Researcher: Which surface does this 76-residue minibinder cover on its target, a fungal-type protein kinase domain-containing protein from Hypholoma sublateritium?

The target sequence, possibly a single domain: MVQLIGYRFNGPNLCRLAKGMVGQDCTVLLAALGLILEEFEERPDGFRIEAIPPPDNDPLAEDVNIIFVIWASSRREPIPFKKVRRLPRMQEAKDFLRDKGFPEIDQWRLIRTYLD

The starting binder: MRLRRDGWDVEVERLSRNEYRVRLESPDVRIEFTVRAGRRPDSARIVSIRMSSDPENTDFKDVLNIVFDAVREARR

The predicted pose of the binder on its target:
Amino acid sequence: MVQLIGYRFNGPNLCRLAKGMVGQDCTVLLAALGLILEEFEERPDGFRIEAIPPPDNDPLAEDVNIIFVIWASSRREPIPFKKVRRLPRMQEAKDFLRDKGFPEIDQWRLIRTYLD
Amino acid sequence: MRLRRDGWDVEVERLSRNEYRVRLESPDVRIEFTVRAGRRPDSARIVSIRMSSDPENTDFKDVLNIVFDAVREARR
């Protein structure tokens, strides 16, 4: 089990991210996701995005989770978001997203999900 | 493995121990996913997406759910 902490991306934000990363206007959500996945694969020391299934048996779970990963941990116990916010990687992630078209990133909330 | 979901013909091919190719096909569109499976049966992530033409609809979350369900079925 891997604990993932990061920012959740919806469809419009995926299109905006794809435009920021590759310079192409993209209105088709699957195409945007595919371009983003391809770009991050070519950057082995960079950030990544995960498209993973929602948790089983959670009636409040959204469908597929799209998460821009800031921190991944093998620990099952929830890591406090306060600890993640103090990591150098947190600032690096915010700088990256601001550069790619998200000046409002400081207003976004962290989420936690699990990749079993 | 082959199945039909929500108007898509779905084919799942195991590429390796932990990688699957899922092809969704309709009369107008072909979409191909590479999915990496984790240790647990319901653990997966999408690695890549290739498509023959842009699907214009907004069923992107439904499509991804079909892909994950198909991999889960293929792993049983």

Modeller: It covers a hydrophobic helical patch around target L30 and L33, a strand edge at A51, and loops carrying I52, P53 and the acidic D56, D63 and D116. All structures and binding outcomes here are computed predictions rather than measurements.

Researcher: Call the best design so far the reference. What do D42E, in a binder loop, and F68L, in its helix, do in the first round?

Modeller: Computed binding goes down sharply, and the binder has no reliable placement. D42 sat near the like-charged target D56, while F68 rested against target I52, P53 and V64. Glutamate keeps the charge and leucine gives up the aromatic ring, but this pair cannot separate their effects.

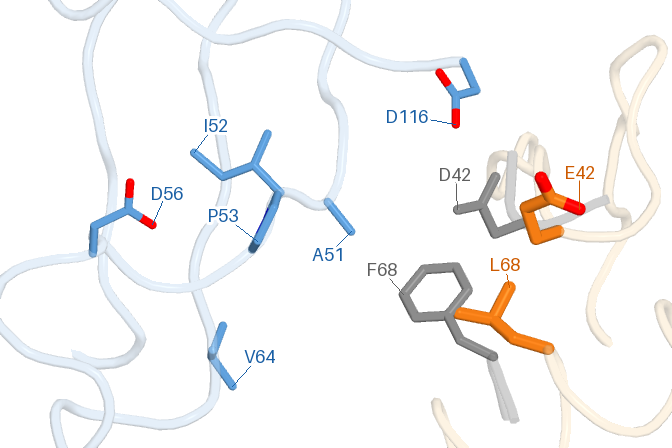
F68L and D42E near target I52, P53, D56 and V64, with old side chains gray, new ones orange and target residues blue. Each close-up shows one of several predicted models, with close polar atoms joined by dashes; some don't hold up in repeat predictions, and the text doesn't count them.

Researcher: What about I31A and F33Q, in the fourth strand?

Modeller: The calculation disfavors them. Binder position 31 only grazes target L30 either way, whereas the F33 ring lay against L30 and glutamine hardly reaches it. Lost hydrophobic cover is a plausible cause, though I31A may contribute.

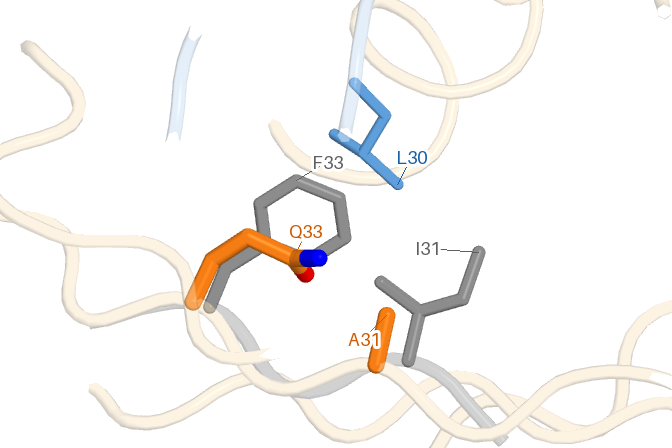
F33Q and I31A beside target L30.

Researcher: And I31A with F68T?

Modeller: That is computed to be highly unfavorable, with no trustworthy pose. Small, polar threonine is probably a poor substitute for a ring against target I52 and P53, although I31A again shares the suspicion.

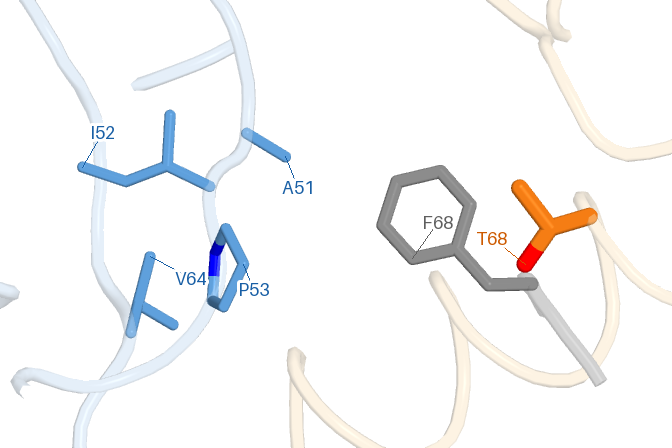
F68T near target A51, I52, P53 and V64.

Researcher: How does the loop mutation T58V fare?

Modeller: Computed binding goes up, and this becomes the reference. Threonine had no consistent target contact, while valine meets target L30. Swapping a hydroxyl for a methyl likely suits that nonpolar patch, even though binder D54 loses contact with target V28.

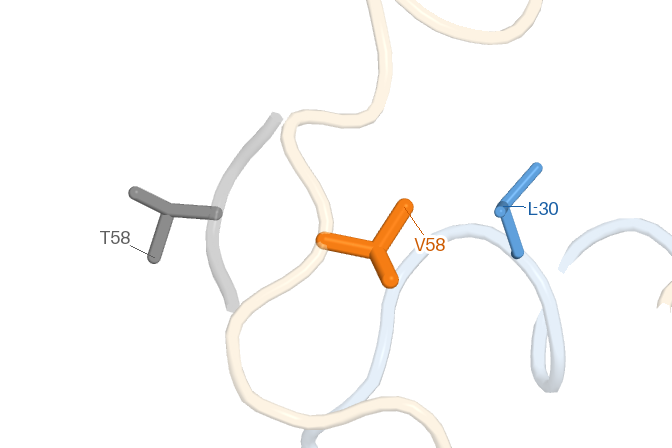
T58V beside target L30, with the old binder overlaid on the new pose.

Researcher: What does A44L do in the fifth strand?

Modeller: Computed binding is about level, so it is not kept. Alanine skimmed target A51, I52, P53 and L115. Leucine settles against P53, but that closer contact brings no clear benefit.

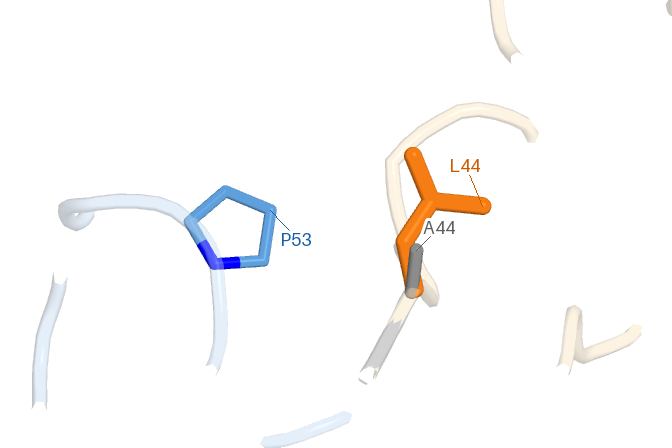
A44L beside target P53.

Researcher: Suppose A44L comes with K61A, in the helix?

Modeller: The pair is favored by the calculation, and both join the reference. L44 again meets target P53. K61 formed salt bridges with target E62 and D63; alanine simply rests against D63, and binder N65 gains a hydrogen bond to that residue's backbone. Since A44L alone was neutral, K61A seems to matter, by itself or together with the leucine. Perhaps a shorter side chain lets the helix sit better against this target loop.

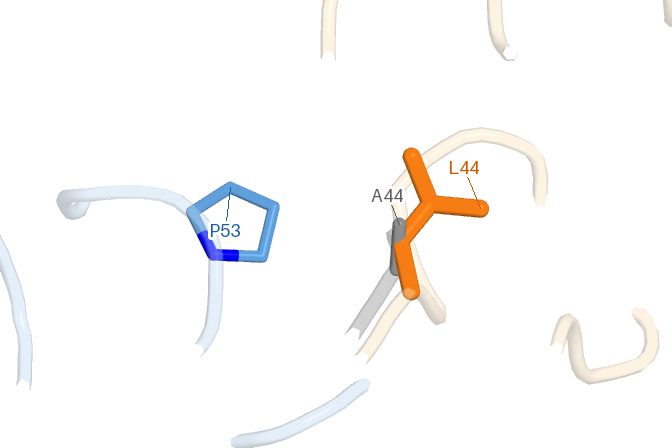
A44L next to target P53.

Researcher: And S43A, in a loop, with V47A, in the fifth strand?

Modeller: Computed binding goes up, and both are carried forward. Binder position 43 eases away from target D116, while R40 gains a salt bridge to D116 and binder D42 moves against it. Position 47 only brushes target L37, before and after. Trimming serine may give its neighbors room, but neither mutation is isolated.

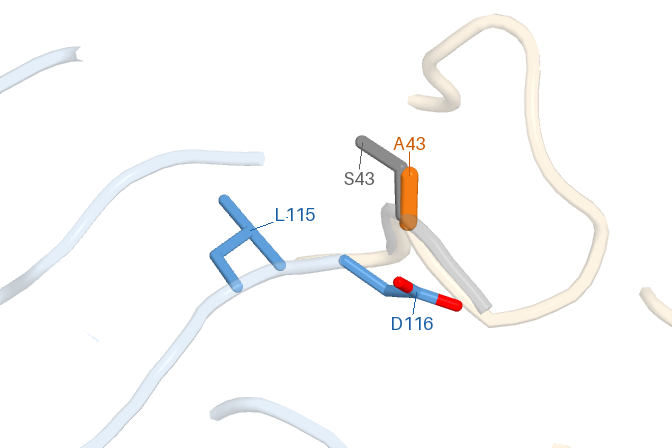
S43A near target L115 and D116.

Researcher: What happens with F60W, in the helix?

Modeller: It is strongly disfavored by the calculation. F60 nestled among target L14, L29, L30, L33, V64 and I66. Tryptophan keeps L29, L30 and I66 but loses the rest, and the hydrogen bond from binder N65 disappears. The larger ring apparently fits this hydrophobic pocket poorly.

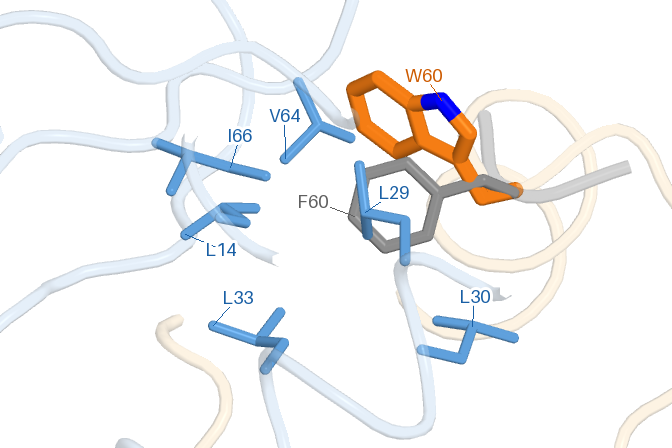
F60W among target L14, L29, L30, L33, V64 and I66.

Researcher: And I46W, in the fifth strand?

Modeller: Computed binding goes down steeply, leaving no dependable pose. I46 lay against target A51 and shared a backbone hydrogen bond with it. Beta-branched isoleucine suits a strand, and tryptophan's bulk may prevent the two backbones from pairing.

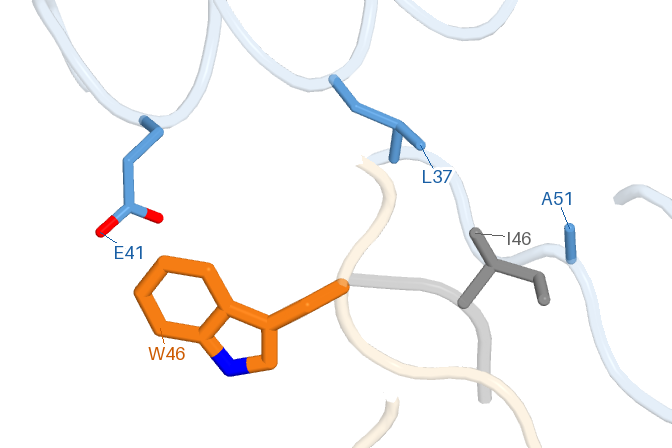
I46W near target L37, E41 and A51, with the variant overlaid on the earlier pose.

Researcher: What does a round with V63A, in the helix, show?

Modeller: Little change in computed binding, so valine stays. Alanine nearly loses valine's contact with target L30, but binder V58 and L64 pick up contact there, which may compensate.

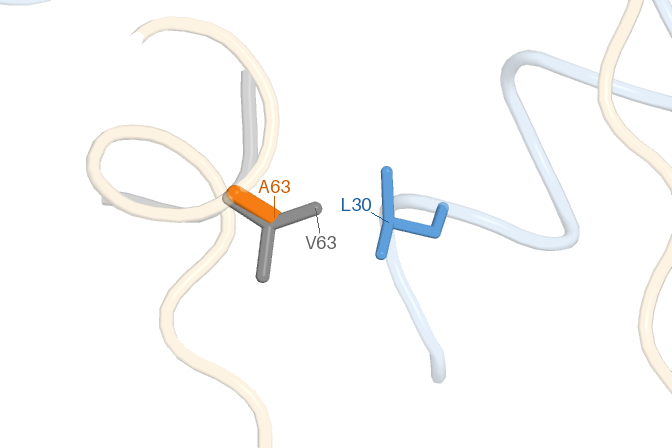
V63A beside target L30.

Researcher: How about D42N with I49V, in the fifth strand?

Modeller: The pair is computed to be roughly neutral and is not adopted. Asparagine removes the charge near target D56 and D116, and hydrogen-bonds to target D56 and the P54 backbone. Valine preserves isoleucine's contacts with target L33 and G34. Binder N65 loses its hydrogen bond, however, so gains and losses may cancel.

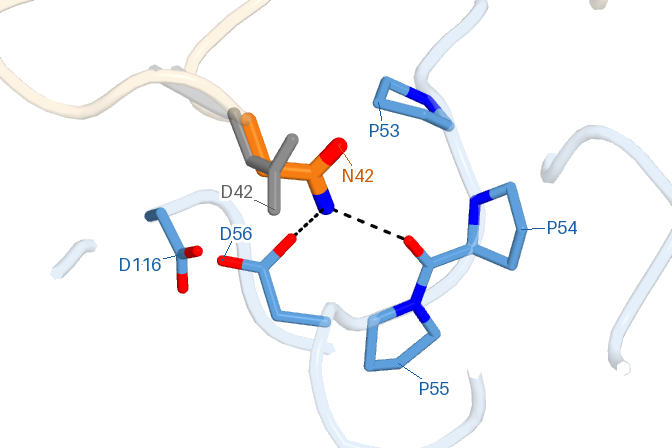
D42N near target P53, P54, D56 and D116.

Researcher: What follows from A47S?

Modeller: Computed binding goes down a long way. Both side chains merely graze target L37, so the local contacts do not explain it. Elsewhere, binder F60 loses target V64 and N65 loses its hydrogen bond, but those losses also occurred in the neutral round just before.

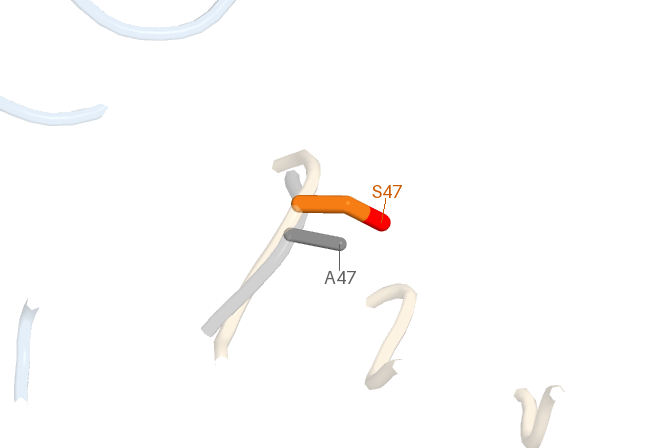
A47S, with no target residue close enough to draw.

Researcher: And I49V by itself?

Modeller: Computed binding holds about steady, and the reference stands. Valine still covers target L33 and G34 and also reaches L30, so a smaller beta-branched side chain seems sufficient.

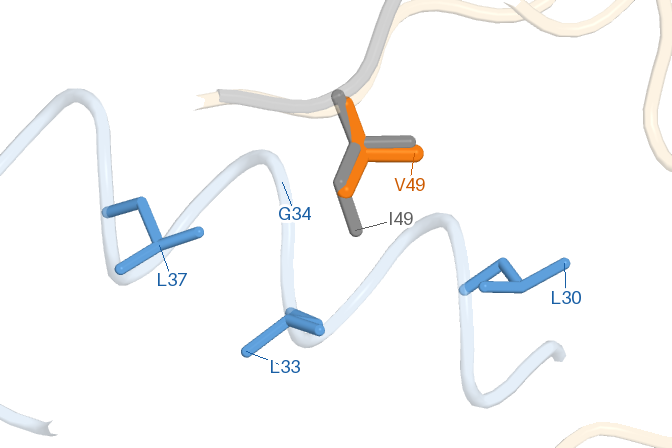
I49V near target L30, L33, G34 and L37.

Researcher: What about F68V?

Modeller: The calculation disfavors it heavily and finds no convincing placement. This time the loss belongs to binder position 68 alone. Together with the leucine and threonine rounds, it suggests that target I52 and P53 need a broad aromatic face, which stacks well against proline.

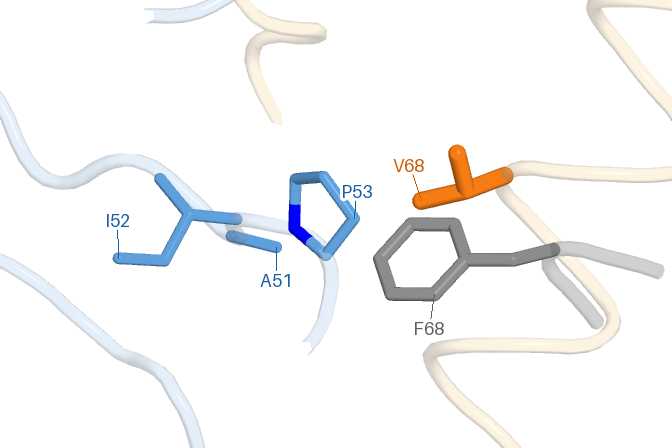
F68V near target A51, I52 and P53.

Researcher: How do E19R, in the third strand, and D42N fare together?

Modeller: They are computed to be unfavorable. Binder position 19 has no lasting target contact in either form. N42 touches target P53 and D116 without the hydrogen bonds it made earlier, and binder A61 and N65 lose their hold on target D63. E19R may act indirectly, but the cause is unresolved.

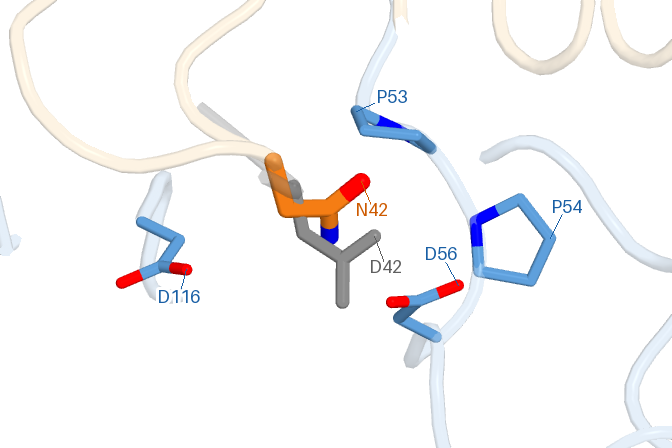
D42N beside target P53, P54, D56 and D116.

Researcher: And A47L with the loop mutation P55L?

Modeller: Computed binding goes down markedly. Binder P55 rested on target V28, which its replacement scarcely reaches, and L47 still only skims target L37. Binder L44 also trades its contact with target P53 for a backbone hydrogen bond to A51. Losing proline's rigidity or enlarging position 47 could each be responsible.

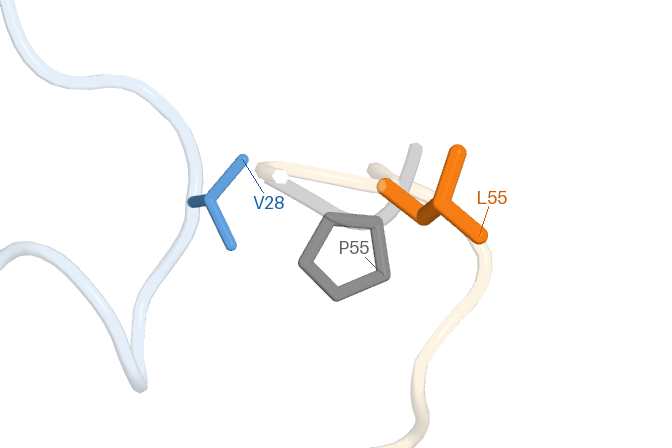
P55L beside target V28.

Researcher: What of R40H, in a loop, with I49L?

Modeller: That pair is strongly disfavored by the calculation. Histidine still touches target D116 but lacks arginine's salt bridge, while leucine keeps target L33 and G34 and adds L30. The missing charge pair is a likely cause, though leucine's different branching could also matter.

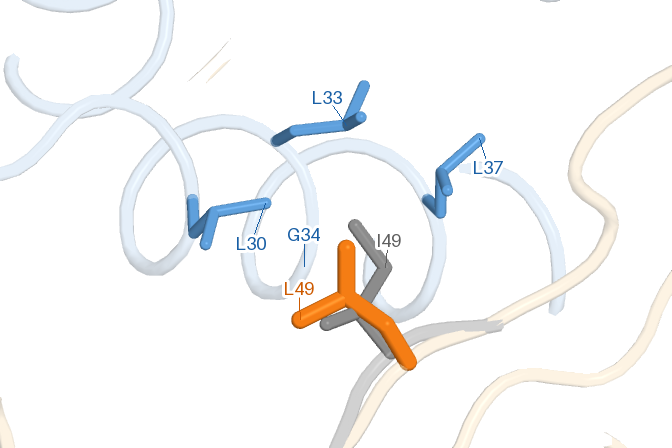
I49L near target L30, L33, G34 and L37.

Researcher: Which design comes out best overall?

Modeller: The one carrying S43A, A44L, V47A, T58V and K61A. Its computed binding is far above that of the start, and its interface is predicted with confidence.

Its sequence: MRLRRDGWDVEVERLSRNEYRVRLESPDVRIEFTVRAGRRPDALRIASIRMSSDPENVDFADVLNIVFDAVREARR

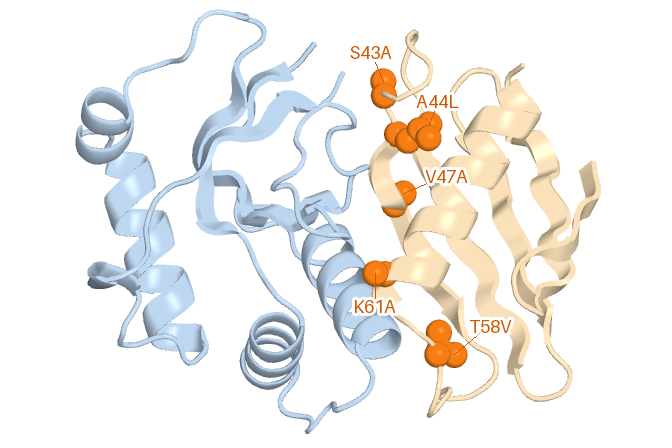
The final complex, with the target pale blue, the binder pale orange and side chains that differ from the start as orange spheres.

Researcher: So what does this target want from a binder?

Modeller: The predictions favor closely fitted hydrophobic side chains: phenylalanine at binder position 60 for the leucine-rich pocket, phenylalanine at 68 against target I52 and P53, and isoleucine at 46, where the backbone pairs with target A51. Binder F33, M51 and V63 cover target L30, with alanine tolerated at 63, and either isoleucine or valine serves at 49. Valine is favored over threonine at 58, although its contact with L30 comes and goes.

Around that core, they favor keeping binder R40 for target D116 and binder P55 for target V28, with alanine at 43, 47 and 61, though that evidence comes mostly from paired mutations. They argue against tryptophan at 46 or 60, smaller nonaromatic residues at 68, serine at 47 and probably glutamine at 33. An added contact or hydrogen bond does not by itself ensure better computed binding.